Substitutions in a minibinder against an actinomycete lipoprotein

The target was a lipoprotein from Actinomycetes, possibly a single domain of it: MHRPVSRYRVAGSVLALLALAGCGSSSGGGGEEPTTAPATTQAARDKGPVCVGEAPADGLHVLRGGGFRLPGDTGVQYAGARADGTTRTATLREGARHESGQREWKVKTGAEVTVSGHAYTVRQICSYRVVLEPQSAEDKAALAAAPTSMESAGGPADDPLCFTTNRDVLTAAADGFPAKGETLALVGNGGVQRFPTGLSLTVSYLDADAGTAGVAANCAAVPVATYEDVRVGDPVEFAGVLFEVSQITERAVRLTRTSA

The starting design was a 78-residue minibinder: GIYRVQALVDPDNDYATDFRAKLFPDGEDPDDVEELIAVTVLNKSHLKLDSGTIGKILDLFFYHDKGKLYRQFVIEID

A model of the two together, with the target as the first chain:
């Protein structure tokens, strides 16, 4: 039950919000290598409604700062969130993980995005996720197909259980989560909460003095979310389940489940 | 069993395939581990420990603690 004290992971990033990632986002590997400690939190300065648009029941959820692996050995990332008080835009990036030279799009709800020849409609943009809907029935069926197996270690390329719209798989991914209204504690200093589907949740940094933290998720070593600069009250999502950051201490981030 | 391999990231080479790290069982506190061992990343799915043992990489993530950046692997060893 030890809770080592942890400071924080600096988001080094792109110029625009470089407070967020920045850097030469080059690199391979799981996470981004940030430049320095974050000077401000973008979640606290995001001036729009939490979400714009509505998520269809079979939409695919691309989480902030992470990617979603798509059929055809491709993927899409939610690379940047922005709101101006009345509208929301998202920067989407091609690829399941960040690499240099990937194509980017700035989109609003209703936009069409074509990824490797497959068309998607942006149905919802939130501070913590973008929800895409495939335009073709074939792509919808491919995303909803049950994976044949779960592979661990290094994220096998075949059918990781986190890149699906299949409700039974998503329900299984959430099986280890607390009940609505209850709290999941994520321990800093290298703590990891692993789930049977290969989803893992970590705290990338803690700054109890500033009241901020970084919370990340991986699926089979593929980064599916990087929520930087979160504060108490901020919403986050994992495996289709919504949480609110309810406490940040020198040792842990606590997330209270807000959805059924 | 499940183990963790934690290494301090060299800011000049955060993709190092050969490095020294703490090895400890999952659930243990890295602050209780004193010794560093040599580790070699063989490919995206496997690494080799000092003893010659091969670990299957289950996950990889980064985190900051006290101003330092760390890389941690979650591995399975038979």
């Amino acid at each position: 039950m030890h809770r080592p004290v942890s400071r924080y992971r600096v988001a080094g990033s792109v110029l625009a919000l470089l407070a967020l990632a920045g850097c030469g986002s080059s690199s391979g590997g799981g996470g981004e290598e940030p430049t320095t400690a974050p000077a401000t939190t973008q979640a606290a300065r995001d001036k729009g409604p939490v979400c714009v648009g509505e998520a269809p029941a079979d939409g695919l959820h691309v989480l902030r700062g992470g990617g979603f692996r798509l059929p055809g050995d491709t993927g899409v990332q939610y690379a940047g969130a922005r709101a101006d008080g009345t509208t929301r835009t998202a920067t989407l990036r091609e690829g399941a993980r960040h690499e240099s030279g990937q194509r980017e799009w700035k989109v609003k709800t209703g936009a069409e995005v074509t990824v490797s020849g497959h068309a998607y409609t942006v149905r919802q943009i939130c501070s913590y996720r973008v929800v895409l809907e495939p335009q073709s029935a074939e792509d919808k069926a491919a995303l909803a197909a049950a994976p044949t197996s779960m592979e661990s270690a290094g994220g096998p390329a075949d059918d990781p259980l986190c890149f699906t719209t299949n409700r039974d798989v998503l329900t299984a991914a959430a099986d280890g989560f607390p009940a609505k209204g209850e709290t999941l504690a994520l321990v800093g200093n290298g703590g990891v909460q692993r789930f049977p589907t290969g989803l893992s949740l970590t705290v990338s940094y803690l700054d109890a003095d500033a009241g901020t933290a970084g919370v990340a998720a991986n699926c089979a070593a593929v980064p599916v979310a990087t929520y930087e600069d979160v504060r108490v009250g901020d919403p986050v999502e994992f495996a289709g389940v919504l949480f609110e950051v309810s406490q940040i201490t020198e040792r842990a981030v606590r997330l209270t489940r807000t959805s059924a | 069993g499940i183990y963790r391999v934690q290494a301090l990231v060299d800011p000049d080479n955060d993709y190092a395939t050969d490095f020294r790290a703490k090895l400890f069982p999952d659930g243990e506190d890295p602050d209780d581990v004193e010794e560093l061992i040599a580790v070699t990343v063989l490919n995206k799915s496997h690494l080799k420990l000092d003893s010659g043992t091969i670990g299957k990489i289950l996950d990889l993530f980064f985190y900051h603690d006290k101003g330092k950046l760390y890389r941690q692997f979650v591995i399975e060893i038979d």

All the structures and binding effects described here were computed, and none was measured.

The site centred on a target strand carrying Ser200, Thr202 and Ser204, together with the neighbouring loop from Asn189 to Val192. The binder met it mainly with its fifth strand. Along that strand, Asp59 hydrogen-bonded to target Ser200, Phe61 and Tyr63 lay against the target's loop and strand, and His64 paired its backbone with that of target Ser204. From other binder strands, Arg4 and Gln72 hydrogen-bonded to the backbone of target Gly190. Each variant was made from, and compared with, the best design so far, called the incumbent.

1. D59S and F61H changed the middle of the fifth strand, where Asp59 had bonded to target Ser200 and Phe61 had covered target Gly190, Val192 and Thr202. The variant was predicted to bind far more weakly, and the starting design stayed. No reliable bound arrangement emerged. Serine has less reach than aspartate and no charge, while histidine is more polar than phenylalanine, so either substitution could have spoiled the fit.

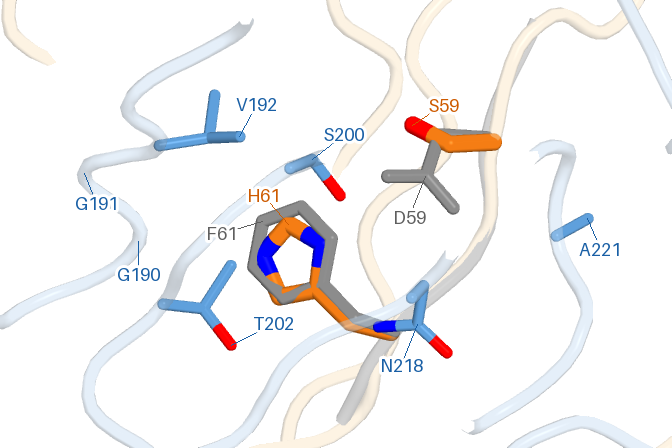
F61H and D59S laid onto the earlier pose near target Gly190, Val192, Ser200 and Thr202, with old side chains gray, new ones orange and target residues blue. Only one of the repeated predictions is pictured each time, with dashes for its possible hydrogen bonds; the description keeps to bonds found in a majority of the models.

2. H64R and D65K came next along the same strand. His64 had made the backbone hydrogen bond to target Ser204, and Asp65 had only grazed target Arg7 and Asn189. Predicted binding was much weaker, and the pair was dropped. The binder could not be placed with confidence. A backbone bond needs no particular side chain, so losing the acid at position 65, or placing positive charges side by side, seemed a likelier cause than losing histidine.

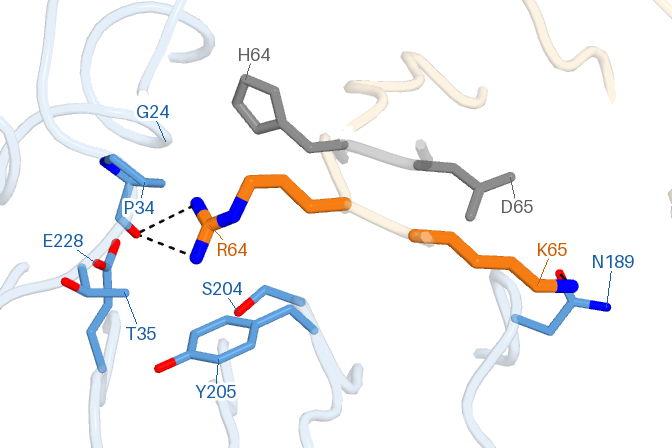
H64R and D65K, shown with target Asn189, Ser204 and Tyr205.

3. H64R was then paired with K56R, at a lysine that had lightly touched target Glu151. This variant was predicted to bind more tightly and became the incumbent. The binder shifted on the target, with Arg64 keeping the histidine's backbone bond to target Ser204 and Arg56 finding no lasting partner. These contacts did not explain the gain. Arginine was evidently acceptable at position 64, however, which cast suspicion on D65K in the previous variant.

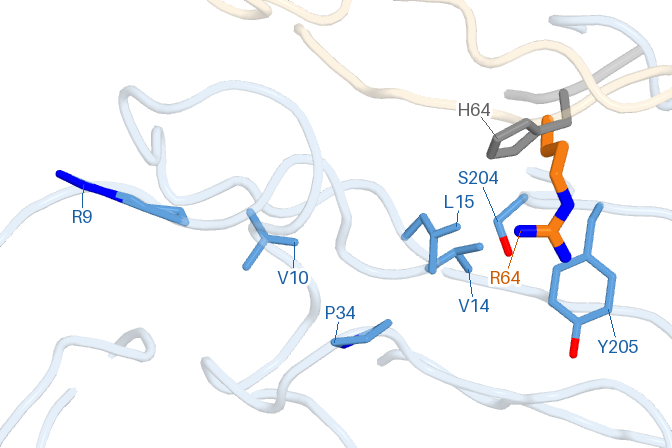
H64R, shown with target Leu15, Ser204 and Tyr205.

4. R56T replaced the binder's unengaged Arg56, and V74I enlarged a sixth-strand valine that had brushed target Val192 and Arg194. The prediction was for weaker binding, so neither was kept. In a shifted pose, Ile74 rested against target Val192 while Thr56 had no persistent contact. The added hydrophobic packing was not enough, perhaps because the bulkier residue displaced the binder or because arginine had contributed in a way the contacts did not show.

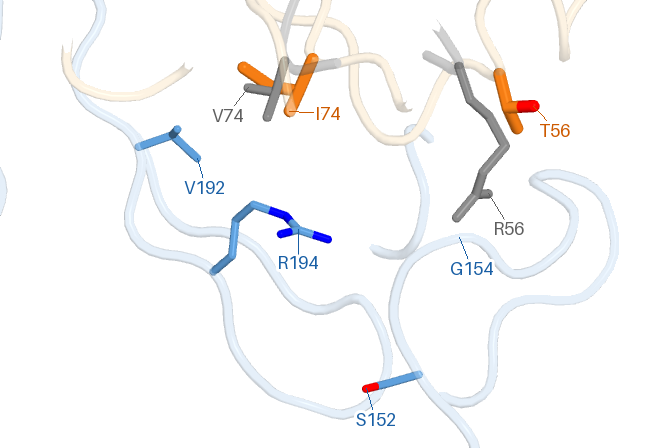
V74I and R56T, shown with target Ser152, Gly154, Val192 and Arg194.

5. R4E reversed the charge of the arginine that had bonded to the backbone of target Gly190, and L58Y replaced a leucine in marginal contact with target Arg194 and Ala221. The variant was predicted to bind far more weakly and was discarded. Tyr58 lay against target Arg194, and Glu4 touched Gly190 without bonding to it. As the binder moved, its Tyr63 slid from target Gly190 to Gly188, and its Gln72 lost both bond and packing at Gly190. Glutamate cannot donate a hydrogen bond to a backbone carbonyl, which plausibly loosened the hold on this loop, although the new tyrosine may also have driven the movement.

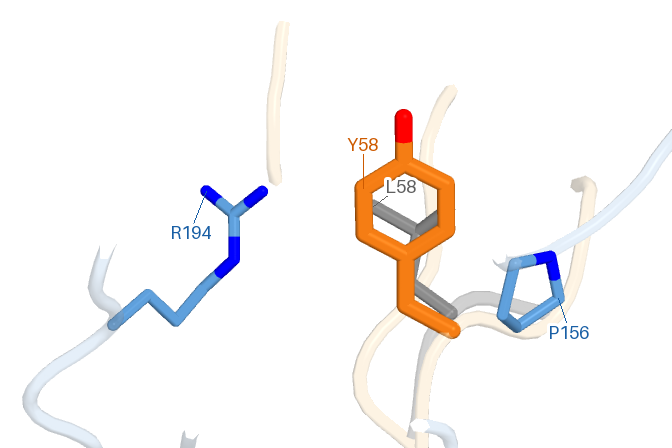
L58Y, shown with target Pro156 and Arg194.

6. D12Q and D59S each removed an acid from the binder. Asp12, in a loop, had no regular partner, whereas Asp59 in this incumbent hydrogen-bonded to target Ser200 and Asn218. Much weaker binding was predicted, and the incumbent stood. There was no dependable pose to inspect, but D59S was the natural suspect, since a short hydroxyl would struggle to bridge the groups that the carboxylate had reached.

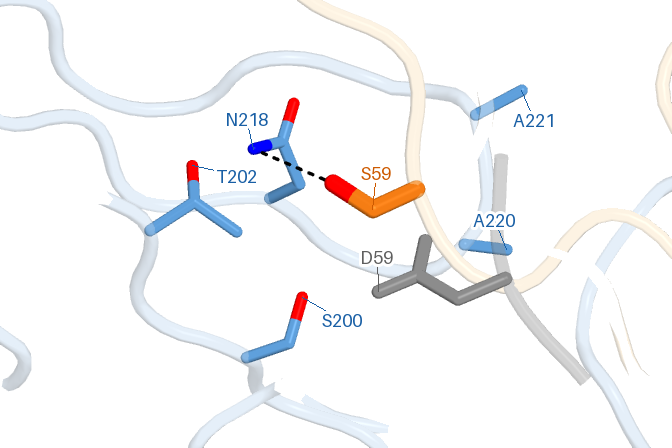
D59S, shown with target Ser200, Thr202 and Asn218.

7. L60Y and Y63R both fell on the fifth strand. Leu60 had just reached target Asn218, and Tyr63 had lain across target Asn189, Gly190 and Ser204. Together they were predicted to make the binder bind far more weakly, and were set aside. The complex was too uncertain to assign contacts. A flat ring suits the exposed backbone around a glycine, and a flexible, charged arginine probably covered it poorly, though added bulk at position 60 could have contributed.

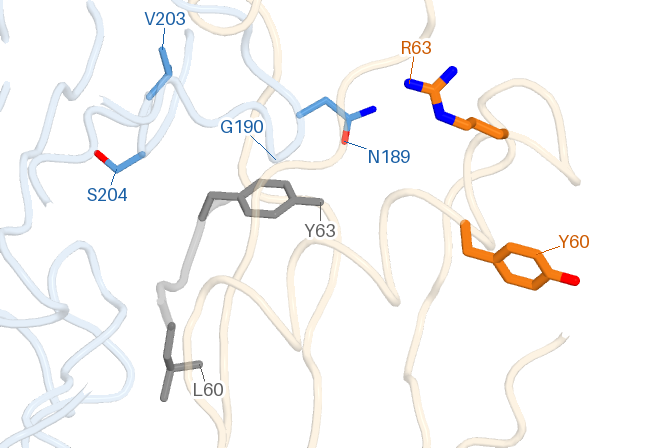
Y63R and L60Y laid onto the earlier pose, with target Asn189, Gly190, Val203 and Ser204.

8. Y15W and Y63F exchanged the binder's tyrosines at these positions for other aromatics. Tyr15, in a loop, had skimmed target Val10, while Tyr63 had covered target Asn189, Gly190 and Ser204. Tighter binding was predicted, and both were carried forward. The pose adjusted, Trp15 settled against target Tyr8, and Phe63 retained the tyrosine's partners. The hydroxyl at position 63 thus appeared dispensable. The gain could have come from the larger indole surface, from no longer having to shield that hydroxyl from water, or from both.

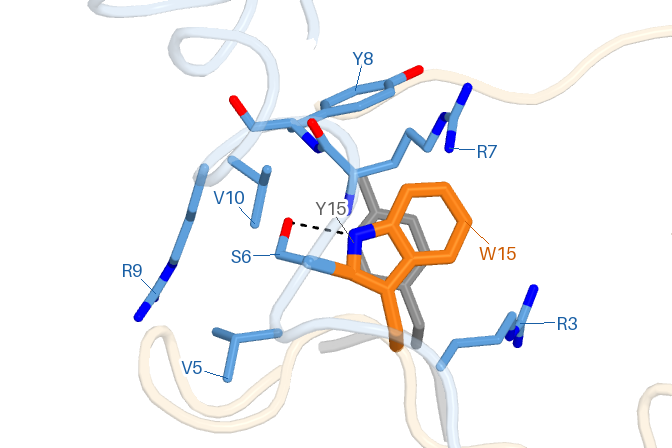
Y15W, shown with target Tyr8, Arg9 and Val10.

9. R64Y altered the residue whose backbone paired with target Ser204, and V74M lengthened the valine at the edge of target Val192 and Arg194. This variant was predicted to bind much more weakly than the new incumbent and was not retained. It had no trustworthy pose, leaving the cause open. Histidine and arginine had both supported the backbone pairing, but tyrosine might have crowded its surroundings, or position 74 might have had little room for anything larger than valine.

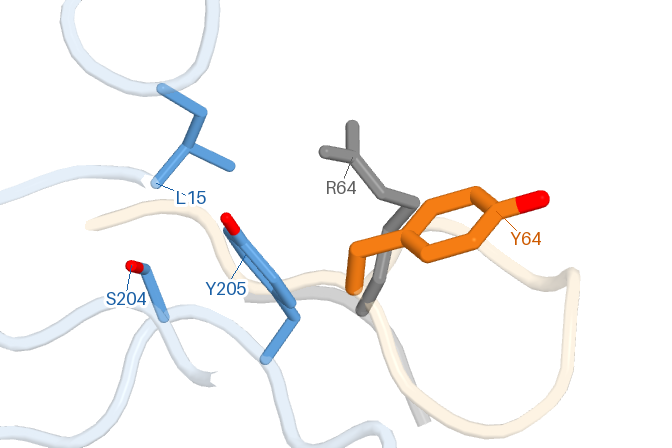
R64Y laid onto the earlier pose, with target Leu15, Ser204 and Tyr205.

10. D59H and D65V replaced the fifth strand's aspartates. Asp59 had bonded to target Ser200 and Asn218, and Asp65 had leaned on target Asn189. The variant was predicted to bind more weakly, leaving the incumbent in place. His59 kept a bond to target Ser200 and lay against Arg194 and Gly198, while Val65 still touched target Asn189. Binder Leu60 gained packing with target Ala221 but lost its backbone bond to Asn218, and binder Asp31 lost its bond to target Asn189. Histidine seemed only a partial stand-in for aspartate, although D65V may have shared the cost.

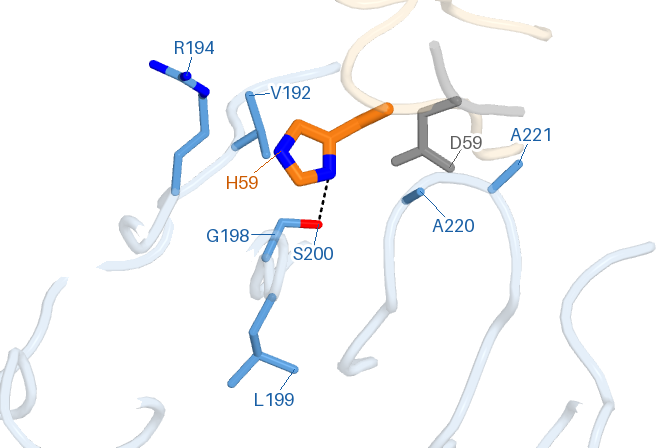
D59H, shown with target Arg194, Gly198 and Ser200.

11. Q6R extended a first-strand glutamine that had scarcely reached target Asn189 and Gly190, and D14P removed a loop aspartate that had formed a salt bridge with target Arg9. Modelled binding was weaker, and the variant was passed over. Arg6 bonded to the backbone and side chain of target Asn189, and in the shifted pose binder Asp59 gained a salt bridge with target Arg194. Meanwhile, binder Asp31 lost its bond to target Asn189, and binder Asp59 and Leu60 lost theirs to target Asn218. The new polar contacts apparently displaced a more useful set.

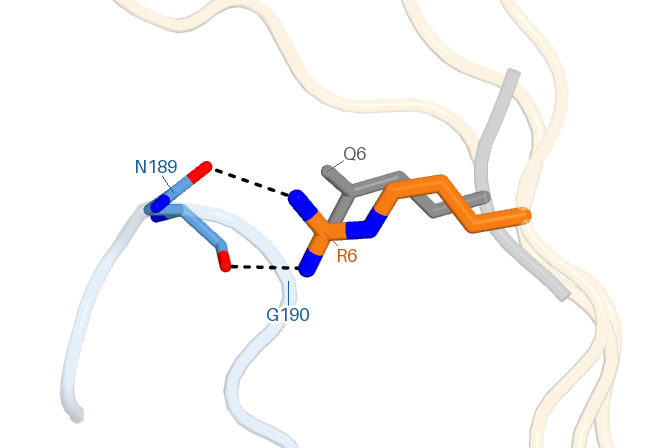
Q6R, shown with target Asn189 and Gly190.

12. R4Q and F61H changed residues facing the target loop, where Arg4 had bonded to the Gly190 backbone and Phe61 had covered target Gly190, Val192 and Thr202. The result was predicted to bind more weakly and was not adopted. The binder shifted, with Gln4 bonding to the backbone of target Val192 and binder Val74 closing onto target Val192 and Arg194. His61 bonded to target Ser200 and touched Val192, Thr202 and Asn218. Both substituted positions had let go of target Gly190, which suggested that their new contacts were a poor exchange.

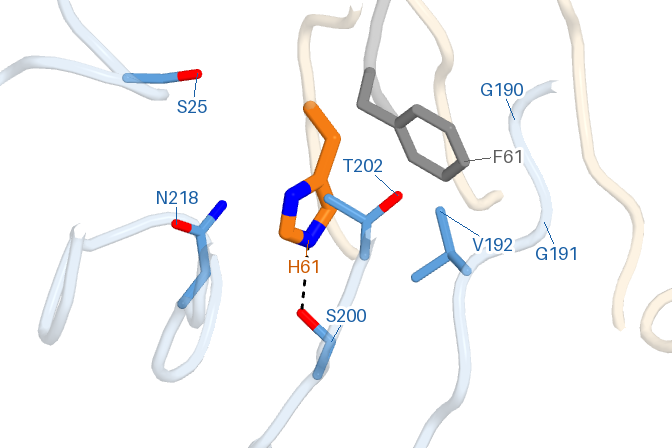
F61H, shown with target Gly190, Val192, Ser200, Thr202 and Asn218.

13. Q6N shortened the glutamine on the fringe of target Asn189 and Gly190, and D59S removed the carboxylate held by target Ser200 and Asn218. Predicted binding fell sharply, and the incumbent was unchanged. No well-defined complex was obtained. Serine at position 59 had now given this result with three different companions, which strongly implicated it even though it was never tested alone.

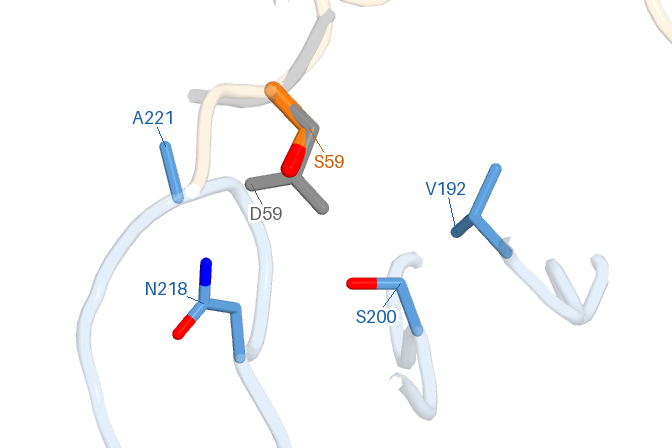
D59S laid onto the earlier pose, with target Val192, Ser200, Asn218 and Ala221.

14. R4Q was combined with F63D, changing both the arginine bonded to target Gly190 and the ring over target Asn189, Gly190 and Ser204. The variant was predicted to bind far more weakly and was rejected. Its position on the target was uncertain. Because the other variant containing R4Q had suffered less, F63D probably did much of the damage: aspartate offers little packing surface and is costly to remove from water.

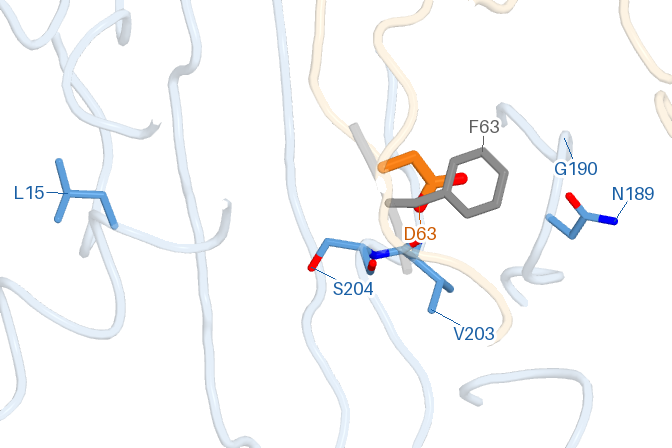
F63D, shown with target Asn189, Gly190, Val203 and Ser204.

15. D12Y and P30S lay in binder loops, where Asp12 had made glancing contact with target Arg9, as had Pro30 with target Asn189. This pair was predicted to bind more weakly and went no further. Tyr12 found no stable partner and Ser30 remained at the margin of target Asn189, but the pose shifted and binder Asp31 lost its bond to that residue. Proline restricts the backbone, so it may have helped hold the adjacent aspartate in position.

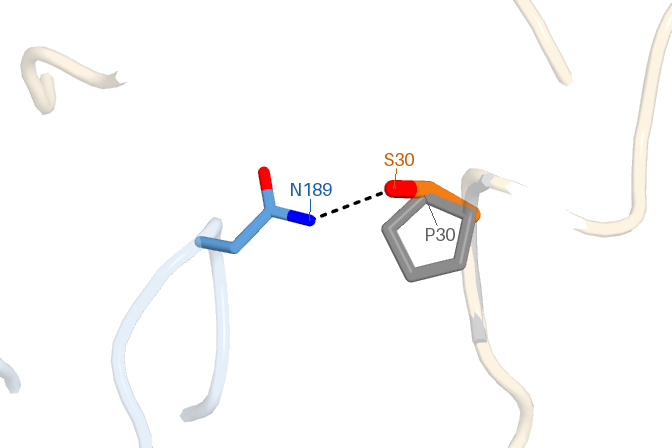
P30S beside target Asn189, with the old binder laid onto the new pose.

16. D14P was paired with N43Q, removing the salt bridge from binder Asp14 to target Arg9 and lengthening a loop asparagine that had no consistent target contact. The variant was predicted to bind more tightly and took over as incumbent. Pro14 just touched target Leu18, and Gln43 remained unengaged, but the pose shifted and binder Ile57 came to rest against target Pro156. The benefit may therefore have been indirect, and neither substitution could be credited alone. The salt bridge was evidently expendable, which pointed to Q6R as the likelier liability in variant 11.

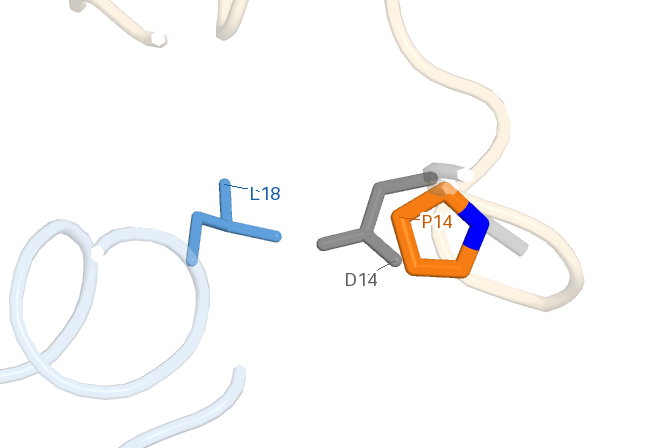
D14P beside target Leu18, with the old binder laid onto the new pose.

Variant 16 was the best design overall. It carried D14P, Y15W, N43Q, K56R, Y63F and H64R, had a confidently modelled interface, and was predicted to bind far more tightly than the start. Its sequence was: GIYRVQALVDPDNPWATDFRAKLFPDGEDPDDVEELIAVTVLQKSHLKLDSGTIGRILDLFFFRDKGKLYRQFVIEID

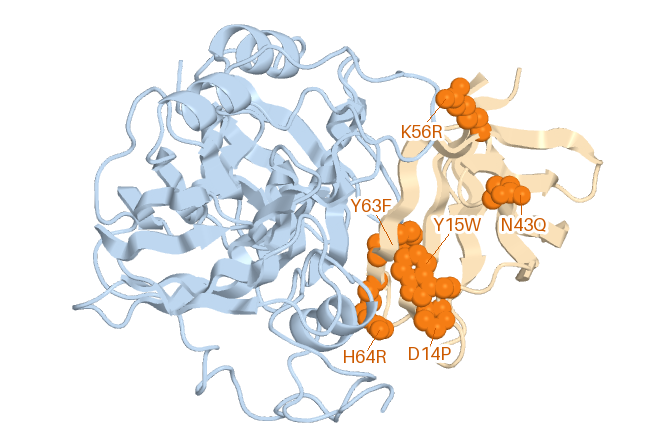
The whole final complex, with the target pale blue, the binder pale orange and the side chains that differ from the start as orange spheres.

Against this target, the predictions favored a binder whose fifth strand made backbone hydrogen bonds along the site. In the final complex, binder Ile57 bonded in this way to target Gly155, Leu60 to target Asn218, and Arg64 to target Ser204, while the side chain of binder Arg56 reached the backbone of target Ala153. The clearest side-chain preferences on that strand were aspartate at 59, bridging target Ser200 and Asn218, and largely nonpolar aromatic rings at 61 and 63, covering the surface around target Gly190. Designs also fared best when binder Arg4 and Gln72 held the backbone of target Gly190, and when binder Asp31 and Asp65 stayed against target Asn189.

Because the substitutions came in pairs, these individual preferences remained inferences. The predictions argued most strongly against serine at binder position 59 and a charged residue at 63, and more tentatively against histidine at 59 or 61, enlarging Val74, or replacing Arg4, Pro30 or Asp65. They left room for change at loop positions 14, 15 and 43, but did not reward new contacts gained at the expense of the bonds to target Asn189, Gly190 and Asn218.